Tuning a minibinder against a stable fly lipid-recognition protein

A phenylalanine on one of the target's strands offers a flat, oily ring at a site made of strands, loops and a stretch of helix. The target is the MD-2-related lipid-recognition domain-containing protein of Stomoxys calcitrans, and the binder was a helical protein of 73 residues. All structures and changes in binding described here were computed, and none was checked by experiment.

Target sequence: MRLFNKCLFLTIVLHLVCSNRMVIKKVTCLSMDPEFSKFDLCQLNTKKDNRIDITLRLLKPPITKALATVQFLFGNSFKMAMINNTWDFCQFMKNRQRASVFGRIFDYVATYSNLNHTCPYNHDIYIRNFTLMGKNTLIAGPSGVYKISLNASINRMDRLYVSLVMAVTN

Starting binder: DEEEERRAPKIGQEKRFAKFLKYLFSGDGDDLSDKEVEKVAKIVMDVYKELYPGISDEEYEEVYNEVKKALRS

Backbone model:
């Protein structure tokens, strides 16, 4: 192998070694209103690099109004909230060119889902093969346990809760 | 100096964490406001103190100032 190729390979390897490592440990899905929606699938695929599959079956479409309350927590007790905010999801999707905390969080899930269009939603909601592997900027923080959660108020009623528990090794 | 050695690795980690949180809280390339810098710096320092509860007031202020500097850079 020529010296140039060896230097390029070493640079790539060093870059990969310097990245934070994140492993999803647990996914939780809860329907707070089973007449509105049900989770047909909520699975952490431990045999597939801890990738996540979620299917939310909508029993009363369409979704025309959705408030997303997102928490991002640190520590085993989850007492330390780094983010605890509520966004109007449909308005966010209409005006996505504005950068925001929610926009950056949504960008991690958008390409794994069928959520990447404006409201209304007239279909079941899927997340497939979701992973945070290779997202170097999401969690560049101390080693420890993190939790991100979503509480959704859809059509003005609390309908569902989703959370991820993650371990970060730095 | 043992104190100097103890600080150097910790400060580097806190600066990287501060820049990560700056990315989350900033707009389209906009710098954080003074109020946002204080909010984000407090989050970093709360996490840091949970990891190192015996930190002296002097070390806390030094790290806090370095974190705020990193958030403004």
């Amino acid at each position: 192998m020529r010296l140039f190729n060896k230097c390029l390979f070493l640079t790539i390897v060093l870059h990969l070694v310097c990245s934070n490592r994140m492993v999803i440990k647990k996914v939780t899905c809860l329907s707070m209103d089973p007449e509105f929606s049900k989770f047909d699938l909520c699975q952490l695929n431990t045999k597939k690099d801890n990738r996540i599959d979620i299917t939310l079956r909508l029993l009363k479409p369409p979704i025309t109004k959705a408030l997303a309350t997102v928490q991002f927590l640190f520590g085993n007790s989850f007492k330390m909230a780094m983010i605890n905010n509520t966004w109007d999801f449909c308005q966010f999707m209409k005006n996505r060119q504005r950068a925001s905390v929610f926009g950056r969080i949504f960008d991690y899930v958008a390409t794994y889902s069928n959520l990447n269009h404006t409201c209304p939603y007239n279909h079941d909601i899927y997340i497939r093969n979701f992973t945070l592997m290779g997202k170097n900027t999401l969690i560049a923080g101390p080693s420890g346990v993190y939790k991100i959660s979503l509480n959704a108020s859809i059509n003005r009623m609390d309908r569902l809760y989703v959370s991820l528990v993650m371990a970060v090794t730095n | 100096d043992e104190e100097e050695e103890r600080r150097a690795p910790k400060i580097g980690q806190e600066k990287r964490f501060a820049k990560f949180l700056k990315y989350l809280f900033s707009g389209d390339g906009d710098d954080l406001s003074d109020k946002e810098v204080e909010k984000v710096a407090k989050i970093v320092m709360d996490v840091y103190k949970e990891l190192y509860p015996g930190i002296s007031d002097e070390e806390y202020e030094e790290v806090y100032n370095e974190v705020k500097k990193a958030l403004r850079s």

That ring, target Phe72, lay against the binder's first helix, while nearby target Phe74 and Met80 met the second. Every swap below was made in the binder. Each mutant was compared with the parent sequence, meaning the best design up to that point.

The first mutant was Phe20Tyr+Leu24Lys+Val47Ala. Phe20 had rested on target Phe72 and the loop from Thr137 to Ala140, Leu24 on target Phe72, and Val47 on target Phe74, Met80 and Pro142. The combination was predicted to weaken binding, and the complex could not be modelled reliably. Adding a hydroxyl and a charge to an oily interface while trimming a valine gave several possible causes.

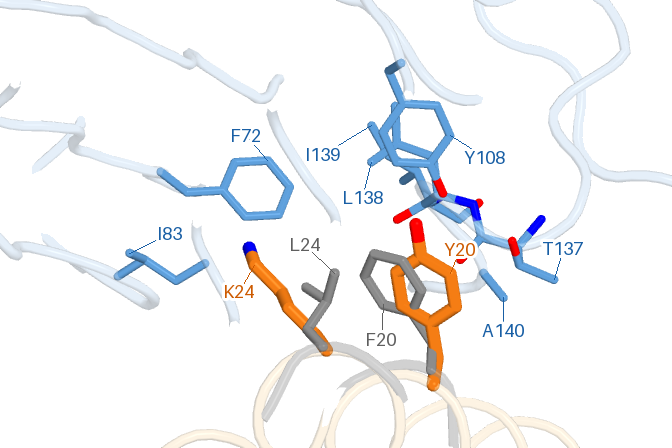
Phe20Tyr and Leu24Lys, overlaid on the parent's pose near target Phe72 and Leu138, with old side chains gray, new ones orange and target residues blue. Here and below, any dashes link polar atoms that lie close in one sampled model; the text follows the consensus of the predictions, so the two can differ.

Phe20Asp+Ile43Leu changed the same ring, along with an isoleucine that leaned on target Met82. Predicted affinity fell, and no dependable binding arrangement emerged. Leucine resembles isoleucine, so the likelier culprit was aspartate, whose charge is costly to hide from water among hydrocarbon groups.

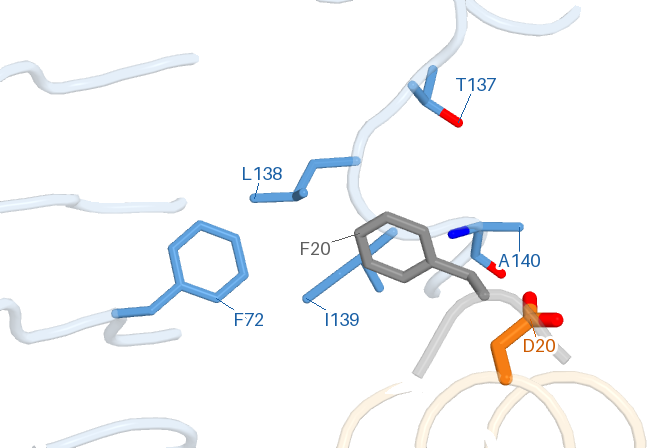
Phe20Asp beside target Phe72 and the Thr137 to Ala140 loop.

In Arg16Leu+Leu24Glu, the outgoing arginine had only grazed target Ala140, and the outgoing leucine had covered part of target Phe72. The calculation disfavored this mutant and left its placement uncertain. Glutamate was probably a poor partner for an aromatic face, although the loss of arginine may also have counted.

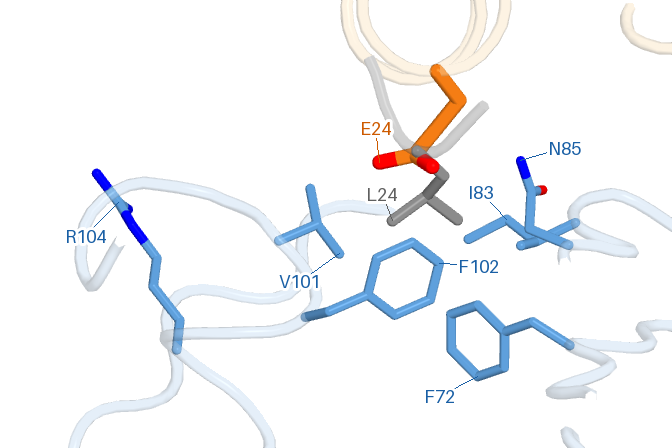
Leu24Glu near target Phe72, Ile83 and Val101.

Arg16His+Phe20Tyr paired a swap at the fringe, by target Ala140, with another at the ring on target Phe72. It was inferior by the score, again without a trustworthy pose. Tyrosine differs from phenylalanine by a single hydroxyl, which may have found neither room nor a partner, but histidine's share could not be separated.

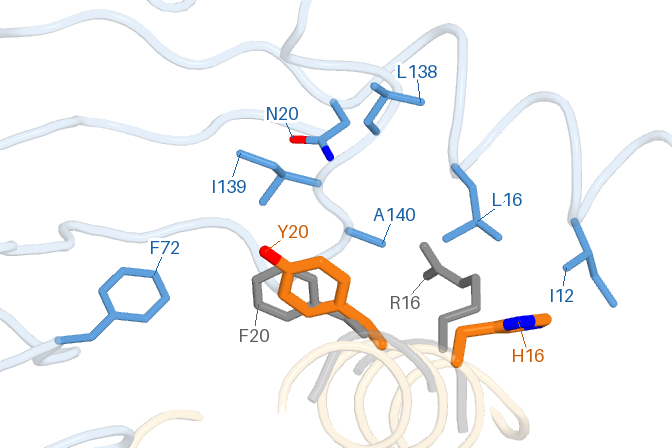
Phe20Tyr and Arg16His with target Phe72, Leu138, Ile139 and Ala140.

Phe17Val+Phe20Trp+Asp28Leu altered Phe20 together with Phe17, which had lain across target Met82, Gly141 and Pro142, and Asp28, which had brushed the target from Gln97 to Ala99. These swaps were predicted to impair binding, and the binder found no clear seat. All three new side chains were hydrophobic, so shape may have been the problem, with tryptophan too bulky or valine too short.

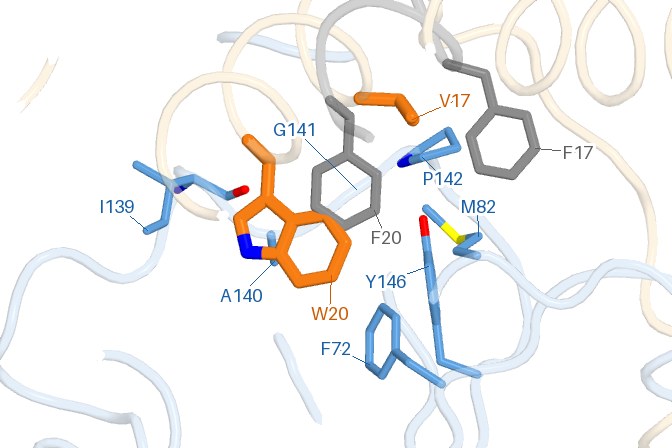
Phe20Trp and Phe17Val near target Phe72, Met82 and Pro142.

Asp1Ser+Phe17Leu changed the binder's first residue, which had no lasting contact with the target, and the ring over target Met82, Gly141 and Pro142. Predicted affinity rose sharply, and this became the parent sequence. Leu17 kept target Met82 and Pro142, and binder Gln13 reached target Asn170, while binder Phe20 let go of target Ala140 and binder Val47 of target Met80. A smaller, more flexible side chain may have let the helix settle better, though Ser1 was never tested separately.

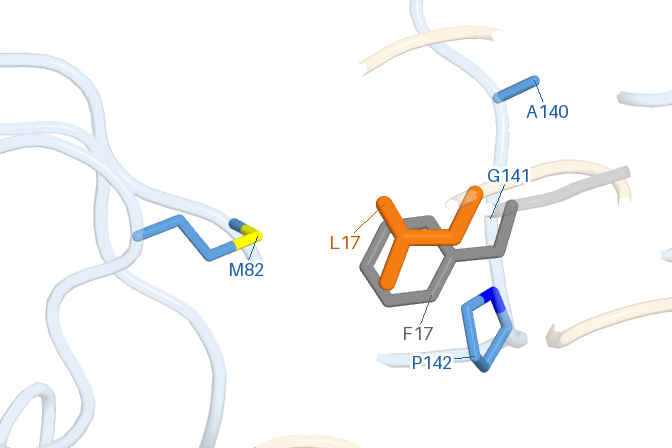
Phe17Leu beside target Met82, Gly141 and Pro142.

Arg16Ala+Phe25Met replaced an arginine in light contact with target Asn20, Ala140 and Asn170, and a ring resting on target Ile83 and Val101. The pair was predicted to weaken binding. Ala16 skimmed target Ala140 and Gly141, and Met25 held only target Val101, although binder Leu24 picked up Ile83 and binder Val47 regained Met80. Methionine may have filled the space less well than a rigid ring, or the arginine's reach may have been missed.

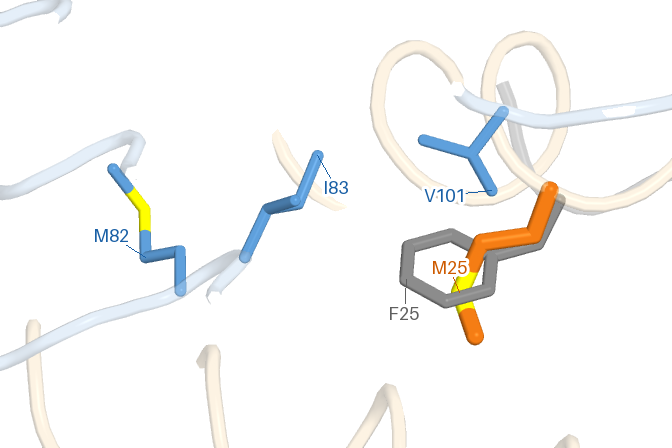
Phe25Met with target Met82, Ile83 and Val101.

Asp46Asn+Glu50Tyr exchanged two acids on the second helix, which had lain against target Met80 and Phe74, respectively. The calculation favored the mutant, and both swaps were carried forward. Asn46 stayed on target Met80, while Tyr50 covered target Phe74 and Gly75 and formed a hydrogen bond to the backbone of Asn76. Binder Val47 slipped off target Pro142. Neutral side chains probably suited this greasy patch better than carboxylates, and tyrosine could also set one ring against another.

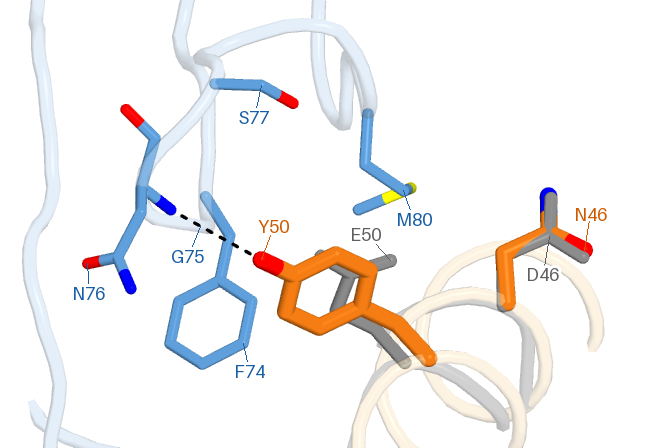
Glu50Tyr and Asp46Asn with target Phe74, Gly75, Asn76 and Met80.

In Gln13Leu+Phe20Lys, the glutamine had touched target Pro142 and hydrogen-bonded to Asn170, and the phenylalanine had sat among target Phe72, Thr137, Leu138 and Ile139. Predicted affinity dropped steeply, with no reliable pose. Each swap plausibly ran against its surroundings, since leucine's side chain cannot hydrogen-bond and lysine brought a charge to a largely nonpolar spot.

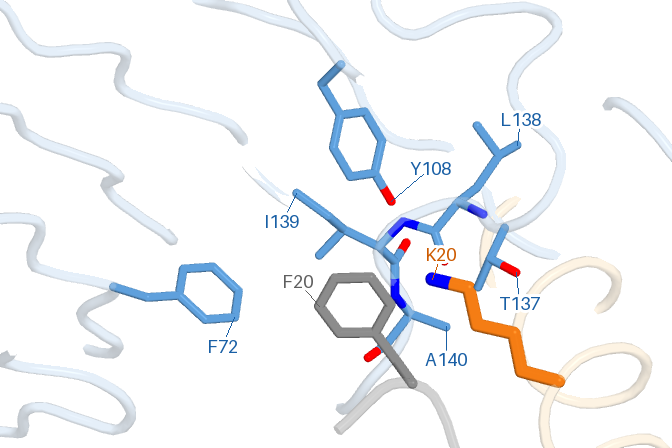
Phe20Lys, overlaid on the parent's pose, near target Phe72 and the Thr137 to Ala140 loop.

Leu21Lys+Val47Ala involved a leucine at the edge of target Phe72 and a valine now nestled among target Phe74, Met80 and Met82. This mutant was far inferior by the score and could not be placed with confidence. Alanine may have left a gap among those side chains, while lysine would have put a charge near the target's ring.

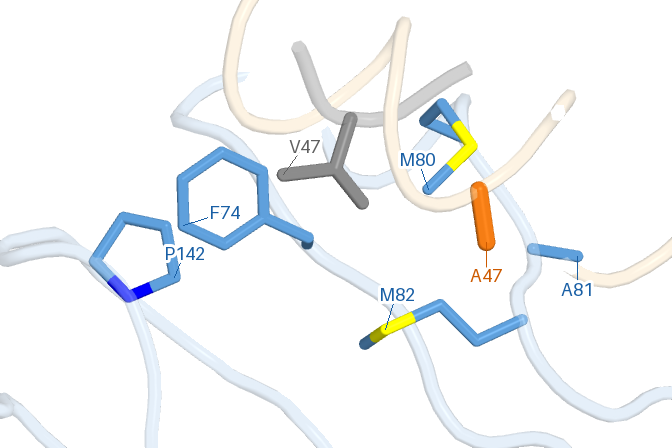
Val47Ala, overlaid on the parent's pose, with target Phe74, Met80 and Met82.

Leu17Val+Leu24Lys+Leu51Glu replaced three leucines. Leu17 had contacted target Met82 and Pro142, Leu24 now only brushed target Ile83, Ser100, Val101 and Arg104, and Leu51 lay on target Phe74 and Pro142. The swaps were predicted to impair binding severely, and the geometry of the complex became uncertain. Shortening one side chain and charging the others probably removed too much of the nonpolar face.

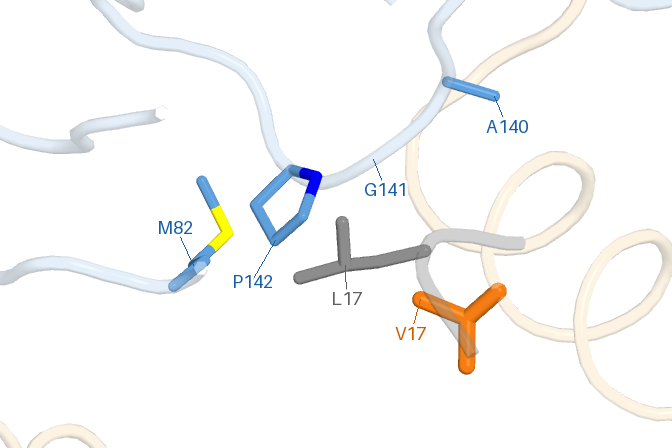
Leu17Val, overlaid on the parent's pose, beside target Met82 and Pro142.

Phe20Thr+Ser26Val+Asn46Met changed the ring on target Phe72, a serine with a backbone hydrogen bond to target Arg104, and the asparagine on target Met80. The calculation strongly disfavored it. Thr20 hydrogen-bonded to the backbone of target Ala140 but lost the ring's packing, Val26 scarcely reached target Arg104, and Met46 remained on target Met80. Binder Tyr23 left target Thr137, and binder Gly27 lost its own bond to Arg104. New contacts, including a backbone bond from binder Leu17 to target Ala140, apparently could not make up for these losses.

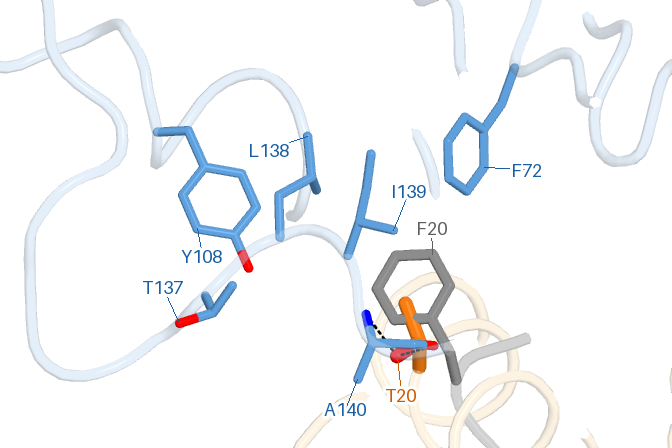
Phe20Thr with target Phe72, Leu138, Ile139 and Ala140.

Of the residues replaced in Pro9Ser+Glu14Phe+Glu62Thr, only Glu14 had steadily touched the target, at Pro142. The trio was predicted to strengthen binding and became the new parent sequence. Phe14 lay on that same proline, while Ser9 and Thr62 made no regular contact. Binder Gln13 gained a hydrogen bond to the backbone of target Ser143, and binder Arg16 one to target Asn170, although binder Tyr50 lost its bond to target Asn76. Aromatic rings stack well on proline, which may explain the gain, but removing a proline from the binder's first helix could also have helped.

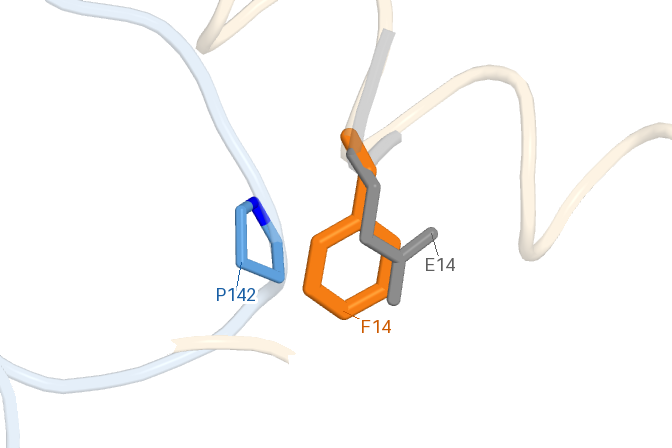
Glu14Phe beside target Pro142.

Arg16Gly+Ser73Ala replaced the arginine now bonded to target Asn170 and the binder's terminal serine, which had no steady partner. Predicted affinity fell. Gly16 merely grazed target Ala140, binder Gln13 also lost its bond to Asn170, and binder Tyr23 came off target Thr137. Glycine has no side chain to offer and tends to loosen a helix, and either could have mattered.

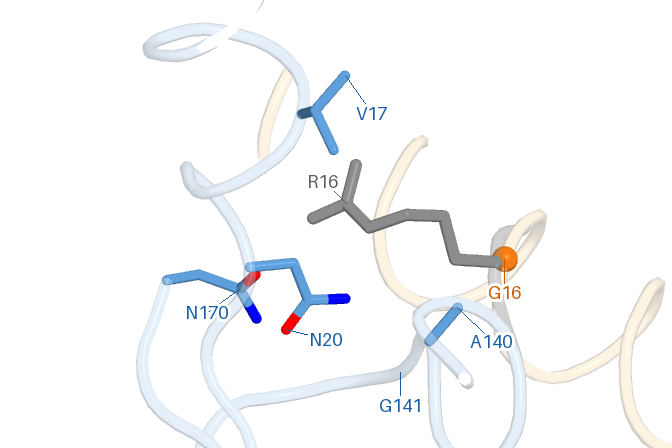
Arg16Gly near target Asn20, Ala140 and Asn170.

Arg16Gly+Lys68Leu combined the same swap at the Asn170 contact with one at a third-helix lysine that did not engage the target. It was inferior by the score. Gly16 again just skimmed target Ala140, and Leu68 found no partner. Binder Leu17 formed a backbone hydrogen bond with target Ala140, which apparently did not offset the missing arginine.

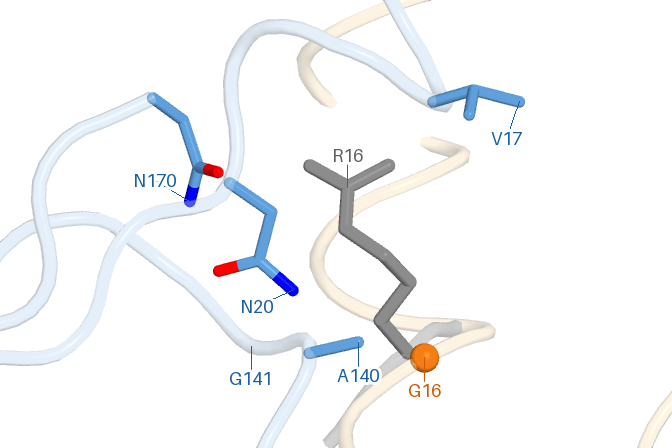
Arg16Gly with target Ala140, Gly141 and Asn170.

In Arg16Gly+Glu36Asn, the arginine's companion was a second-helix glutamate with no regular target contact. This pair too was predicted to weaken binding. Gly16 stayed at the margin of target Ala140 and Asn36 stayed clear, while binder Phe20, Leu21 and Tyr23 lost target Ile139, Phe72 and Thr137, respectively. Three setbacks with different noncontacting companions pointed to Arg16Gly as the common cause.

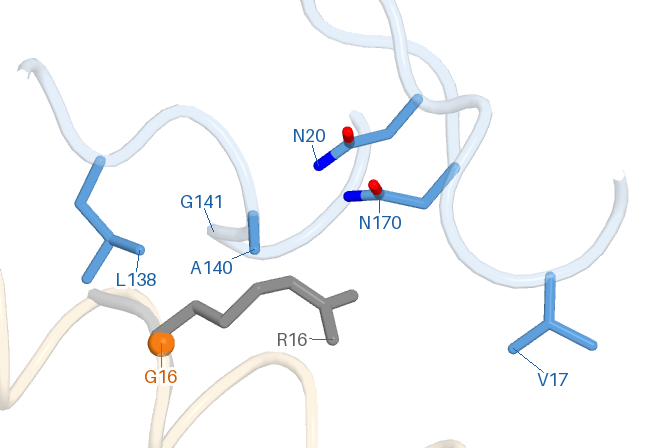
Arg16Gly near target Leu138, Ala140 and Asn170.

Phe20Asn+Tyr50Phe changed the ring between target Phe72 and the Thr137 to Ile139 loop, and the tyrosine over target Phe74 and Gly75. Predicted affinity fell a long way. Asn20 kept only target Leu138, hydrogen-bonding to its backbone, and Phe50 kept only target Phe74. Binder Tyr23 lost target Thr137, while binder Leu24 moved onto target Phe72 and binder Asp28 formed a salt bridge with target Arg104. As with threonine, new polar bonds seemed a poor trade for the ring at position 20.

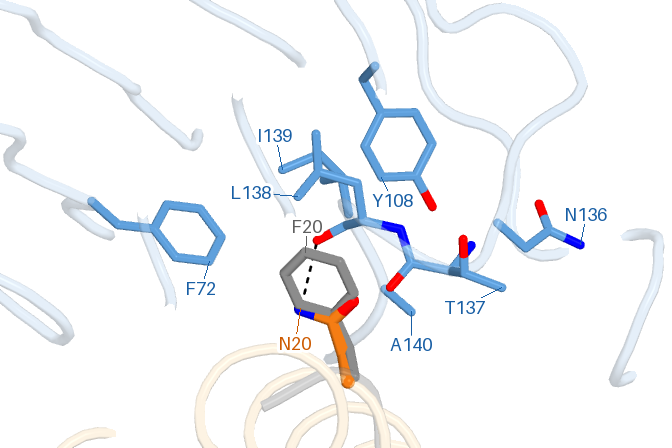
Phe20Asn with target Phe72, Thr137, Leu138 and Ile139.

Leu17Glu+Leu51Phe altered two leucines that shared target Pro142, the first also touching target Met82 and the second target Phe74. The calculation heavily disfavored the mutant and gave no credible pose. A carboxylate between methionine and proline was the likelier problem, though the larger ring at position 51 may have caused crowding.

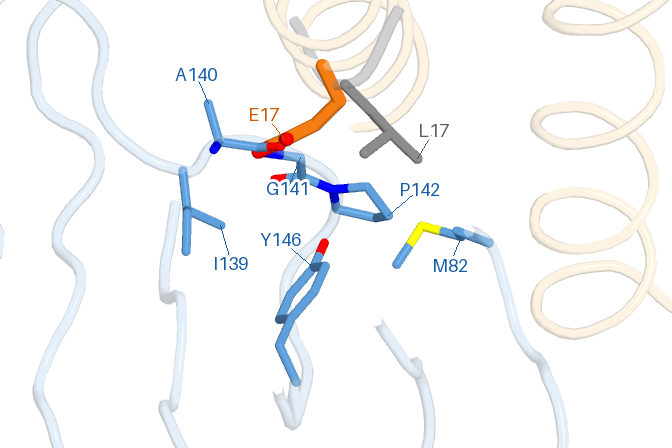
Leu17Glu, overlaid on the parent's pose, near target Met82, Gly141 and Pro142.

The best design overall was therefore the parent sequence carrying Asp1Ser+Phe17Leu+Asp46Asn+Glu50Tyr+Pro9Ser+Glu14Phe+Glu62Thr. It was predicted to bind far more strongly than the starting binder, and its interface was modelled with confidence.

Final binder: SEEEERRASKIGQFKRLAKFLKYLFSGDGDDLSDKEVEKVAKIVMNVYKYLYPGISDEEYETVYNEVKKALRS

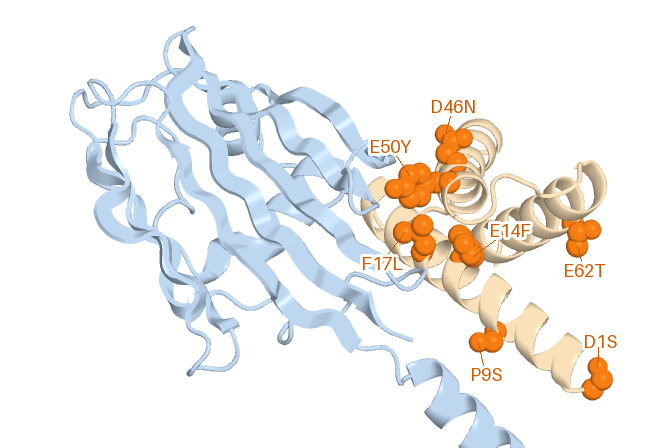
The whole final complex, with the target pale blue, the binder pale orange and side chains that differ from the start as orange spheres.

For this target, the predictions favor a well-fitted hydrophobic face spread over two helices. On the first, they favor Phe20 against target Phe72 and the Thr137 to Ile139 loop, Leu17 on target Met82 and Pro142, Phe14 on that proline, and Phe25 on target Ile83 and Val101. On the second, they favor Val47 and Leu51 at the patch formed by target Phe74, Met80, Met82 and Pro142, with Ile43 on Met82, a neutral Asn46 on Met80 and an aromatic Tyr50 on Phe74. Polar contacts belong at the rim, where binder Gln13 and Arg16 bonded to target Asn170 and the backbone of binder Tyr23 and Ser26 to target Arg104.

Because swaps always came in groups, these preferences are inferences. With that caution, the predictions argue against replacing Phe20, even with another aromatic, against charges at binder positions 17, 21, 24 and 51, against shrinking position 17 to valine or 47 to alanine, and against glycine at position 16. They favor keeping the nonpolar center snugly filled and placing hydrogen bonds around it.